Substitutions in an antibody Fv against a Roadblock/LAMTOR2 protein

Our target is the Roadblock/LAMTOR2 domain-containing protein from Simonsiella muelleri.

Target sequence: MSRFPKAIDILSQIQELEGAIIFNFSTKEILGKITREIDLTAVVDILSTTVKHHQNLICELELLDMIEQTLITSNSYYHITYIVPQFDNVAVHAVVSRYTMLPYTIKMLEDAVYSMR

Starting antibody Fv, numbered sequentially along each chain: VH: DVQLQESGPSLVKPSQTLSLTCSVTGDSDSYDPLSWIRKFPGNRLEYMGFVYSEESPYYNPSLKSRISITRDTSKNQYYLDLNSVTTEDTATYYCANGQLVYWGQGTLVTVSA VL: DIVLTQSPATLSVTPGNSVSLSCRASQSVLNYLHWYQQKSHESPRLLIKYAFQRESGIPSRFSGSGSGTDFTLSINSVETEDFGMYFCQQTEEEPKTFGGGTKLEIK

The predicted pose of the binder on its target:
């Protein structure tokens, strides 16, 4: 059961999506997911640690700033994480095929994040 | 935007269950976590827990065996139950939403024989 | 649990002067540290989130700084409406915890 059904609906419209997960990176709770070719359930702990390491980098550089998004490009996939600023410790992670139109996929992910209320 | 109001008894006897209701108005479609916080005499604040939905509560481990936070979506209400209370549970109880931006007025609950 | 230690416990100030309130965490909370004001007979009011971000509607005389374990709330040119309790809170690790508070009072 998804806590954010509208966000899941928006994410599901990304044809090149391989998997997505909405999660609390402090409690590791899964708040929603889409599993196509990739099931992200088993990696929620790793994703949570990764989000915190990225924010820690900002802190260690003494920047007055908050992480918003990361993009990791691999040979076959884009791995994209968005922080959901309206909720404590919530993020969205998506894995998409490299065949996607990245600007369109980024826009869809932003729409999904800002639909979460 | 969002308004919260705590309700329930102001006096509870030791060993009983403290039961409070948080009524939420304004944003009926939001699934924002609802938190319960209490303030003891002497200005100590304790975060008690939260719930995203009726299926996903988080409880402070210090209260885990005694606390239940639930939701009734048909009434847009949230409930706090704290079992087996003692005088140490005397506090002002708050519900809060929106990353603790919107707070209820608080309700003082005294636990006394 | 992460312990937040606020100092001083009480701070007396003449209106118009500036003050700094300290919050020290028992371990790093990154910048997941928030500041609240609570006046007598009122609910807590969020002032600063994520160490430095002023909440909407909060006067610019309030500012936050720090990261990791050491955090400061600064109030430039204290006004009479600023007197009351100030609490820090961390959200890096569950359970969320609050500091013991600093009382800001008129000198």
């Amino acid at each position: 059961m998804s806590r954010f059904p509208k966000a899941i609906d928006i994410l599901s419209q990304i044809q090149e999506l391989e998997g997505a997960i909405i999660f609390n990176f402090s409690t590791k709770e899964i708040l929603g997911k889409i599993t196509r070719e990739i099931d992200l359930t088993a990696v929620v702990d790793i994703l949570s640690t990764t989000v915190k390491h990225h924010q820690n980098l900002i802190c260690e550089l003494e920047l007055l700033d908050m992480i918003e998004q990361t993009l990791i490009t691999s040979n076959s996939y884009y791995h994209i994480t968005y922080i959901v600023p309206q909720f404590d410790n919530v993020a969205v992670h998506a894995v998409v095929s490299r065949y996607t139109m990245l600007p369109y996929t980024i826009k869809m992910l932003e729409d999904a994040v800002y639909s979460m209320r | 935007d969002v308004q919260l109001q705590e309700s329930g008894p102001s006096l509870v006897k030791p060993s009983q269950t403290l039961s409070l209701t948080c009524s939420v108005t304004g944003d009926s479609d939001s699934y924002d976590p609802l938190s319960w916080i209490r303030k003891f005499p002497g200005n100590r604040l304790e975060y008690m827990g939260f719930v995203y939905s009726e299926e996903s509560p988080y409880y402070n481990p210090s209260l885990k065996s005694r606390i239940s936070i639930t939701r009734d979506t048909s009434k847009n209400q949230y409930y706090l139950d704290l079992n087996s209370v003692t005088t140490e549970d005397t506090a002002t109880y708050y519900c809060a939403n929106g990353q603790l931006v919107y707070w209820g007025q608080g309700t003082l609950v005294t636990v006394s024989a | 649990d992460i312990v937040l230690t606020q100092s001083p416990a009480t701070l007396s100030v003449t209106p118009g002067n500036s003050v700094s309130l300290s919050c020290r965490a028992s371990q790093s909370v990154l910048n997941y540290l928030h500041w609240y004001q609570q006046k007598s007979h009122e609910s807590p009011r969020l002032l600063i989130k994520y160490a430095f971000q002023r909440e909407s509607g909060i006067p610019s005389r309030f500012s936050g700084s720090g990261s990791g374990t050491d955090f400061t709330l600064s109030i430039n040119s204290v006004e009479t409406e600023d007197f009351g309790m100030y609490f820090c809170q961390q959200t890096e690790e569950e359970p969320k915890t609050f500091g013991g508070g600093t009382k800001l009072e008129i000198k």

All the structures and binding effects here, however plausible, are computed predictions rather than measurements.

Design 1. Heavy-chain S56Y/light-chain E94D is predicted to leave binding about as it is. Where serine only grazes target E29, tyrosine lies against R3, E29 and L31 and hydrogen-bonds to the backbone of M1. The shorter light-chain D94 stays against target T27 and adds hydrogen bonds to S26. Meanwhile heavy-chain Y31 lets go of target R3, so gains and losses may cancel. The starting Fv remains the parent sequence, the one we build on.

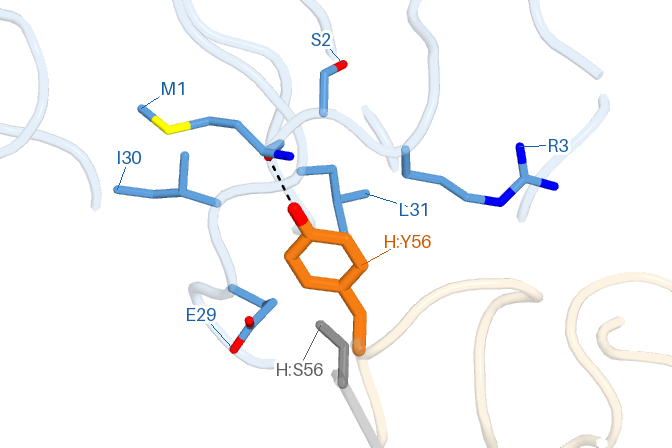
Heavy-chain S56Y, with the old side chain in gray, the new one in orange, and target residues including M1, R3, E29 and L31 in blue. These views use one predicted model apiece and draw its polar contacts as dashes; a bond that most other predictions lack is treated as absent in the text.

Design 2. For binding to the target, light-chain Y50W/F52G is predicted to be strongly detrimental. In the parent sequence, these two rings cover target L64, D65 and M66. The variant cannot be placed reliably, but enlarging one ring and deleting the other plausibly spoils the fit to this largely hydrophobic patch.

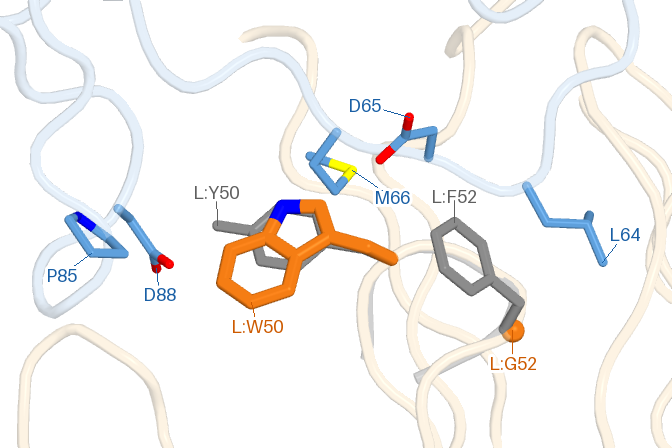
Light-chain Y50W/F52G, laid onto the earlier design's pose near target L64, D65 and M66.

Design 3. The heavy-chain S56Y/light-chain N31Y variant's predicted affinity increases. Light-chain N31 touches target C59 and M66; tyrosine keeps both, reaches L64 and hydrogen-bonds to its backbone. A ring tipped with a hydroxyl suits such a nonpolar surface with exposed backbone. Heavy-chain Y56 again meets target M1, R3 and L31. Comparison with design 1 points toward N31Y as the source of the gain, without isolating it. Both substitutions enter the parent sequence.

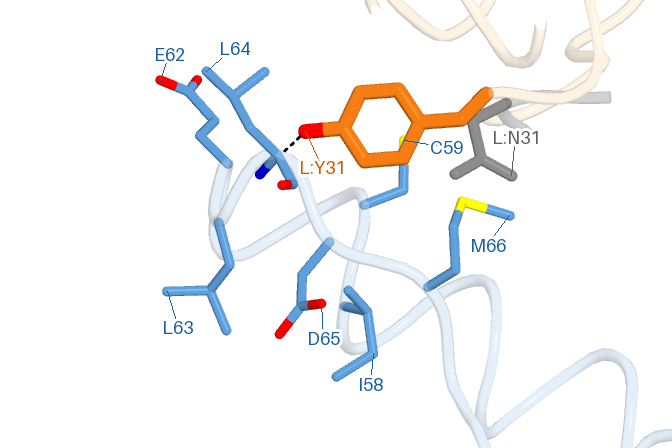
Light-chain N31Y beside target I58, C59, L64 and M66.

Design 4. The predicted effect of light-chain Q53V/E94D on binding is negative. Valine gives up the glutamine's faint contact with target M66, while aspartate adds a side-chain hydrogen bond to target S26. These contacts do not explain the decline, and we keep the parent sequence.

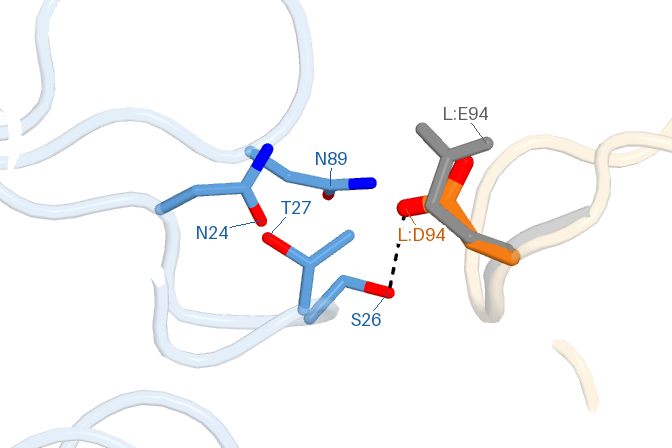
Light-chain E94D with target N24, S26, T27 and N89.

Design 5. For light-chain Q53V/K96R, the prediction is severely impaired binding. In the parent sequence, light-chain Q53 skims target M66 and light-chain K96 rests against target D88. Arginine preserves the charge, but its broader tip may fit poorly. With no dependable structure for the variant, we cannot apportion the blame.

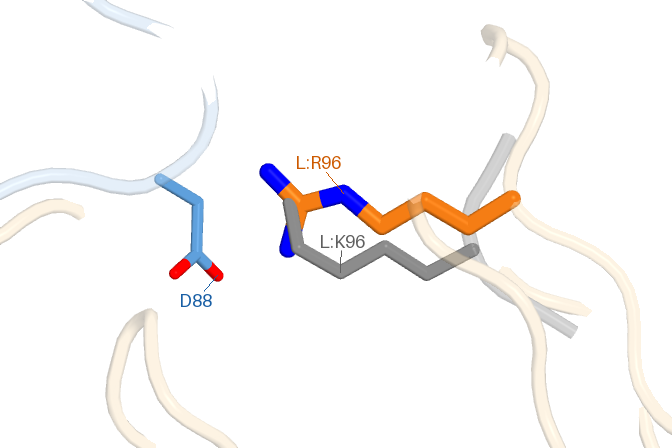
Light-chain K96R next to target D88.

Design 6. Heavy-chain Y52H/P57T leaves modelled binding roughly unchanged. Tyrosine touches target R3, F4, L31, F87 and V90, whereas histidine keeps just the two phenylalanines. Threonine loses the proline's marginal contact with target E29. A smaller ring may suffice here, perhaps helped by heavy-chain Y56 picking up target F4 and N24. Neither substitution is carried forward.

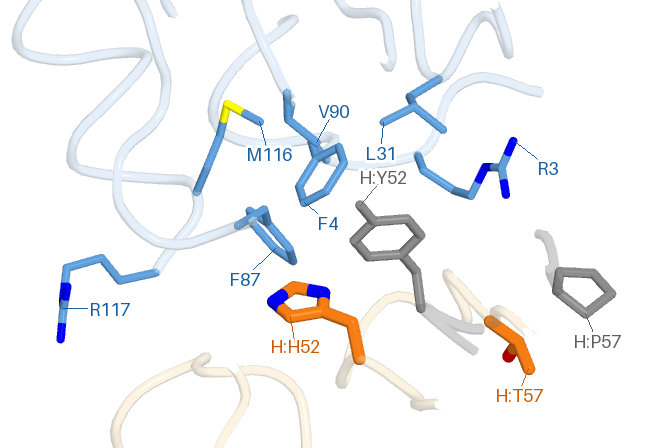
Heavy-chain Y52H/P57T with target R3, F4, L31, F87 and V90.

Design 7. For binding, heavy-chain D29S/light-chain Y31H is expected to be highly detrimental. Heavy-chain D29 hardly reaches target R117, while light-chain Y31 engages target C59, L64 and M66. Histidine may be too short to cover that patch and reach the L64 backbone, though no trustworthy complex emerges to confirm this.

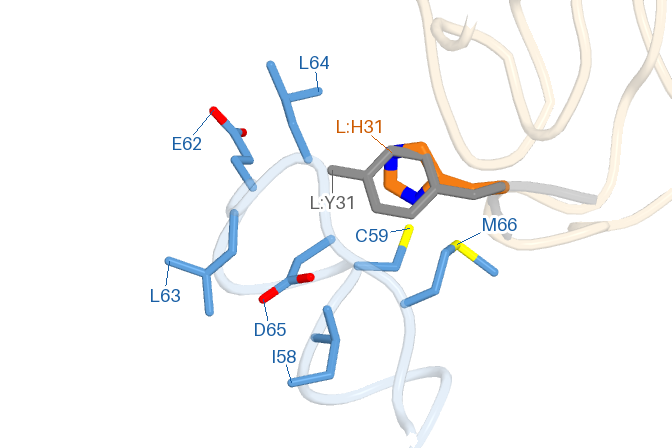
Light-chain Y31H, laid onto the earlier design's pose beside target C59, L64 and M66.

Design 8. The heavy-chain D29G/Y52K variant's computed affinity falls sharply. Its placement is uncertain, so we reason from the parent sequence. Lysine would bring a charge among target F4, L31, F87 and V90, and close to the positive R3, where tyrosine offers a flat, neutral ring. Glycine removes little contact with target R117 but could loosen its loop.

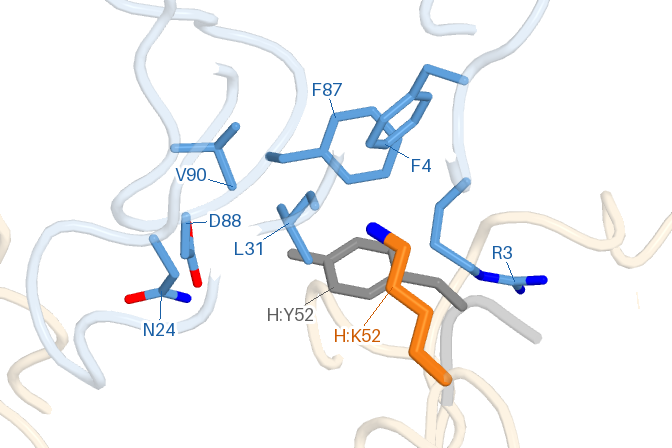
Heavy-chain Y52K among target R3, F4, L31, F87 and V90.

Design 9. The modelled effect of heavy-chain Y31D/light-chain K96F on binding is strongly negative. Heavy-chain Y31 lies against target R117 and bonds through its own backbone to R3. Aspartate removes that ring, while phenylalanine removes the positive charge beside target D88. Either could matter, and the variant yields no reliable structure.

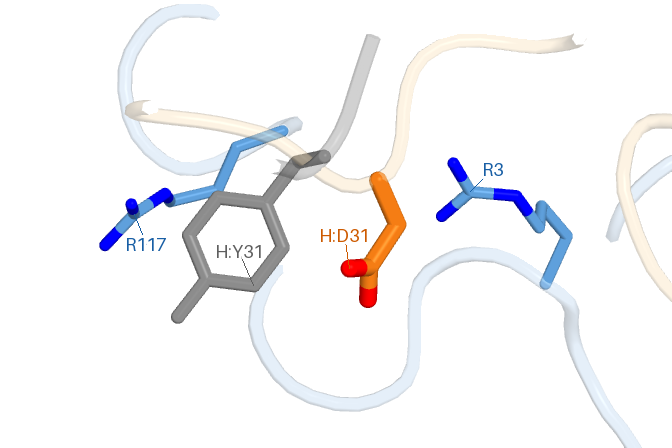
Heavy-chain Y31D near target R3 and R117.

Design 10. For heavy-chain Y31D/light-chain K96V, the model gives greatly impaired binding. Again the complex is unresolved. A smaller nonpolar residue beside target D88 brings no rescue, so phenylalanine's bulk alone is unlikely to explain design 9. Both designs lose the tyrosine and the lysine together, so their roles stay entangled.

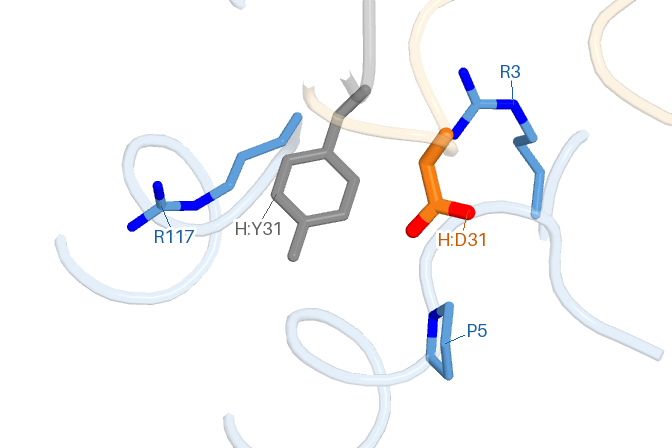
Heavy-chain Y31D with target R3, P5 and R117.

Design 11. Light-chain E92L/E94D is predicted to strengthen binding. Leucine trades the glutamate's salt bridge with target K52 for packing against that lysine, and its backbone now bonds to target S26. Aspartate adds its own side-chain bond to S26, suggesting that the shorter acid fits this polar loop. Elsewhere, heavy-chain Q99 gains a hydrogen bond to target D88. Since E94D brings no net gain in designs 1 and 4, we credit the pair, and both join the parent sequence.

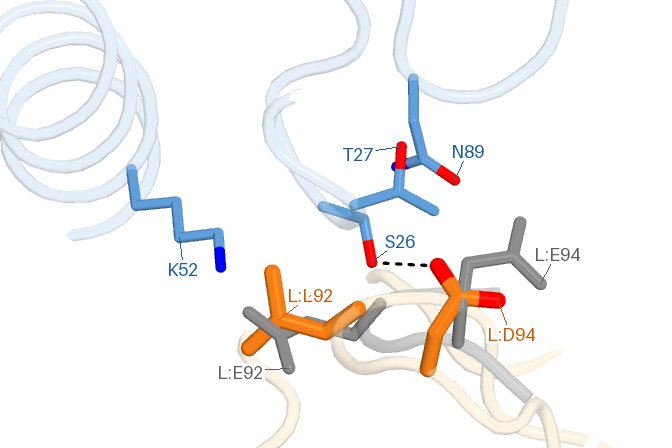
Light-chain E92L/E94D beside target S26, T27, K52 and N89.

Design 12. For predicted binding, heavy-chain Q99H/light-chain Y31L is very detrimental. Histidine keeps a hydrogen bond to target D88 and exchanges one to the P85 backbone for bonds to the Q86 and F87 backbones. Leucine retains target C59 and M66 but loses I58 and L64, including the backbone bond. Hydrophobic character alone seems a poor replacement for tyrosine's reach and hydroxyl, although the histidine may also carry a cost.

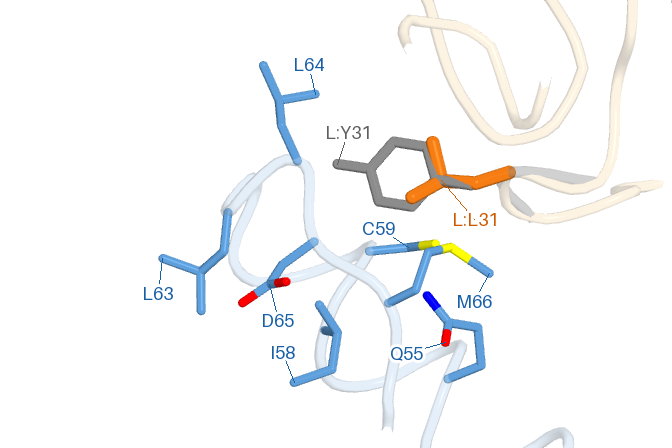
Light-chain Y31L with target I58, C59, L64 and M66.

Design 13. The light-chain Y31G/T91N variant's expected affinity drops steeply. No convincing complex is found. Glycine leaves no side chain to cover target I58, C59, L64 and M66, and asparagine might disturb the bond from the light-chain T91 backbone to target N89.

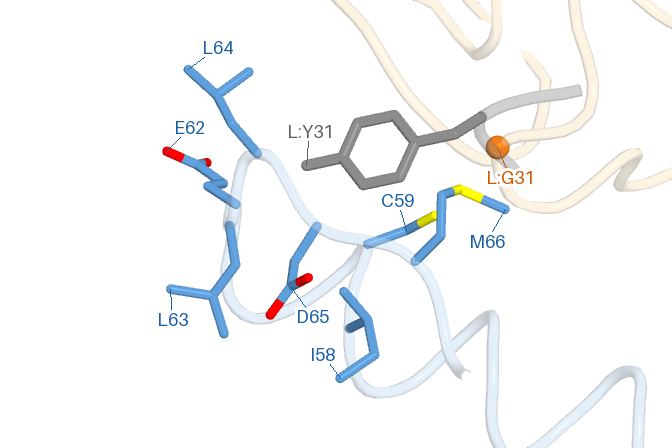
Light-chain Y31G facing target I58, C59, L64 and M66.

Design 14. The computed effect of heavy-chain G98A/light-chain D94E on binding is negative. Alanine, like glycine, only brushes target D88, but neighbouring heavy-chain Q99 loses its hydrogen bond there. Glutamate still touches target S26 and T27, yet lacks aspartate's side-chain bond to S26. One extra carbon at either position may upset the polar geometry.

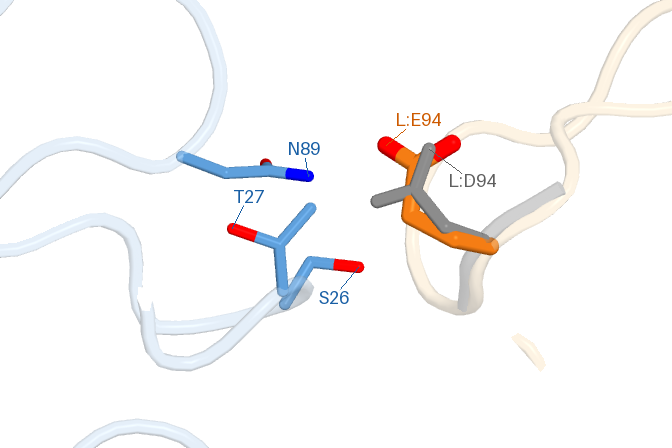
Light-chain D94E near target S26, T27 and N89.

Design 15. For heavy-chain Y56L/Y58N, the prediction is impaired binding. Leucine settles against target R3 and L31 instead of E29 and cannot make the tyrosine's bond to the M1 backbone. Asparagine gives up the other ring's contact with target T27 and scarcely reaches N24. Hydrogen bonds to target D88 and S26 also disappear elsewhere, so the cost may extend beyond this loop.

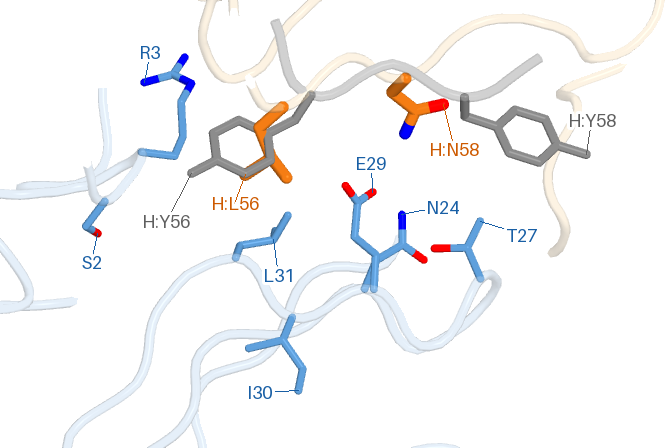
Heavy-chain Y56L/Y58N with target R3, N24, T27, E29 and L31.

Design 16. Heavy-chain L34R/P57S strengthens predicted binding. Neither new residue makes a lasting target contact, and of the old pair only proline grazes target E29. Around them, heavy-chain F50 gains target F87 and heavy-chain Y52 gains both F4 and F87, while salt bridges to target R3 and R117 and a hydrogen bond to N24 are lost. The benefit is presumably indirect, perhaps a shift in the loop that seats its rings better. Both substitutions enter the parent sequence.

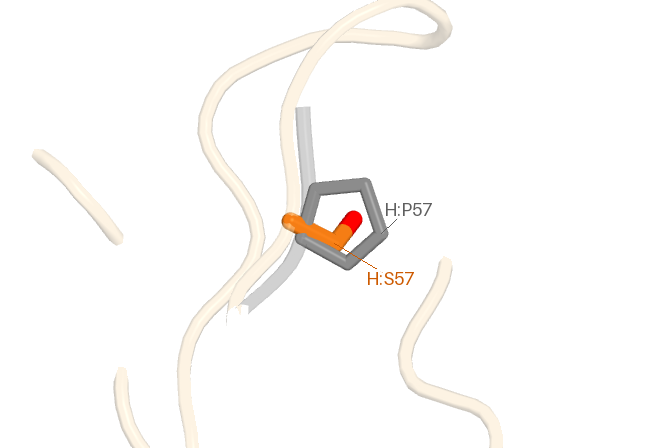
Heavy-chain P57S, with the old binder laid onto the new pose and no target residue close enough to draw.

Design 17. For binding, heavy-chain Y56R/light-chain D94Q is predicted to be severely detrimental. Arginine forms a salt bridge with target E29 and bonds to the I30 and L31 backbones, but abandons the tyrosine's contacts with R3, F4 and F87. Heavy-chain F50 and Y52 also leave target F87, and glutamine loses the aspartate's bonds to target N24 and N89. The new polar contacts apparently cannot repay these losses.

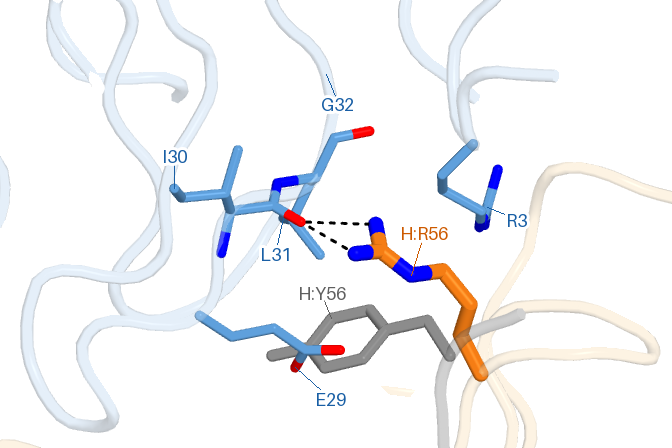
Heavy-chain Y56R, with the old binder laid onto the new pose, near target R3, E29, I30 and L31.

Design 18. The heavy-chain D32Y/light-chain D94N variant's modelled affinity decreases greatly. Heavy-chain position 32 only skims target Q86 with either residue. Asparagine keeps the backbone bond to target S26 but loses the bonds to N24 and N89, suggesting that the carboxylate matters as well as length. Heavy-chain F50 and Y56 also lose target F87, so the cause may be shared.

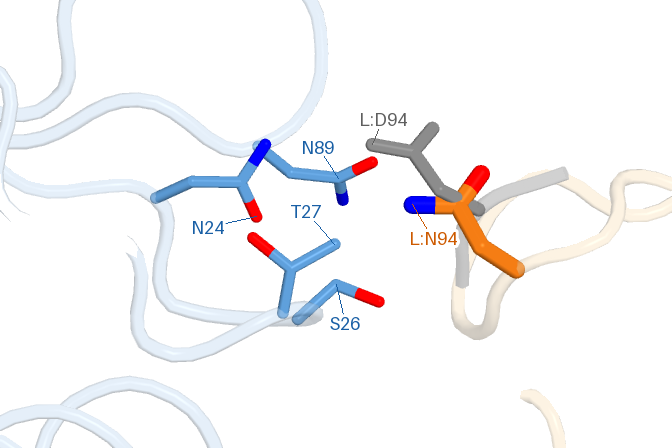
Light-chain D94N beside target N24, S26, T27 and N89.

The best overall is design 16, which carries heavy-chain L34R/S56Y/P57S and light-chain N31Y/E92L/E94D. It is predicted to bind far better than the starting Fv, and its interface is modelled with confidence.

Final sequence: VH: DVQLQESGPSLVKPSQTLSLTCSVTGDSDSYDPRSWIRKFPGNRLEYMGFVYSEEYSYYNPSLKSRISITRDTSKNQYYLDLNSVTTEDTATYYCANGQLVYWGQGTLVTVSA VL: DIVLTQSPATLSVTPGNSVSLSCRASQSVLYYLHWYQQKSHESPRLLIKYAFQRESGIPSRFSGSGSGTDFTLSINSVETEDFGMYFCQQTLEDPKTFGGGTKLEIK

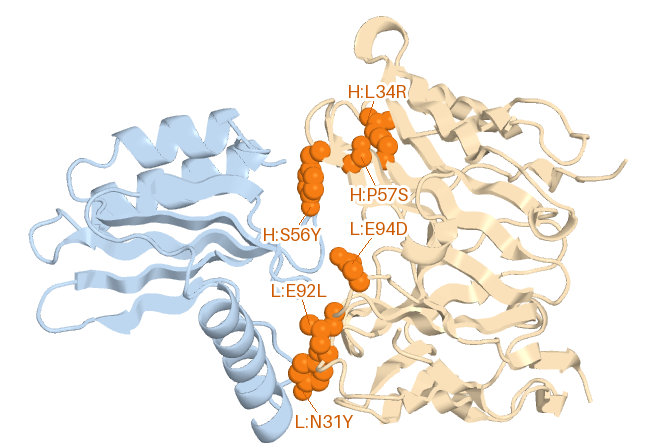
The whole final complex, with the target in pale blue, the binder in pale orange and the side chains that differ from the start as orange spheres.

So what does this target want from a binder? Because the substitutions come in pairs, preferences at single positions are inferences. The predictions favor aromatic cover on two largely hydrophobic patches. Heavy-chain F50, Y52 and Y56 gather around target F4, L31 and F87, with histidine apparently tolerated at position 52. Light-chain Y31, Y50 and F52 cover target I58, C59, L64 and M66, where tyrosine at 31 supplies both a broad ring and a bond to the target backbone.

At the target's polar loops, the predictions favor a short acid, light-chain D94, bonding to target N24, S26 and N89. Leucine can stand at light-chain position 92, with neighbouring E93 supplying the salt bridge to target K52 in the final model. They also favor keeping heavy-chain Y31 and light-chain K96, along with the heavy-chain pair R34 and S57, which seems to help without touching the target.

The changes to avoid, on these predictions, are shrinking light-chain Y31, putting long positive side chains in place of heavy-chain Y52 or Y56, and lengthening or neutralizing light-chain D94. An added salt bridge or hydrogen bond is expected to be a poor trade when it costs the aromatic packing.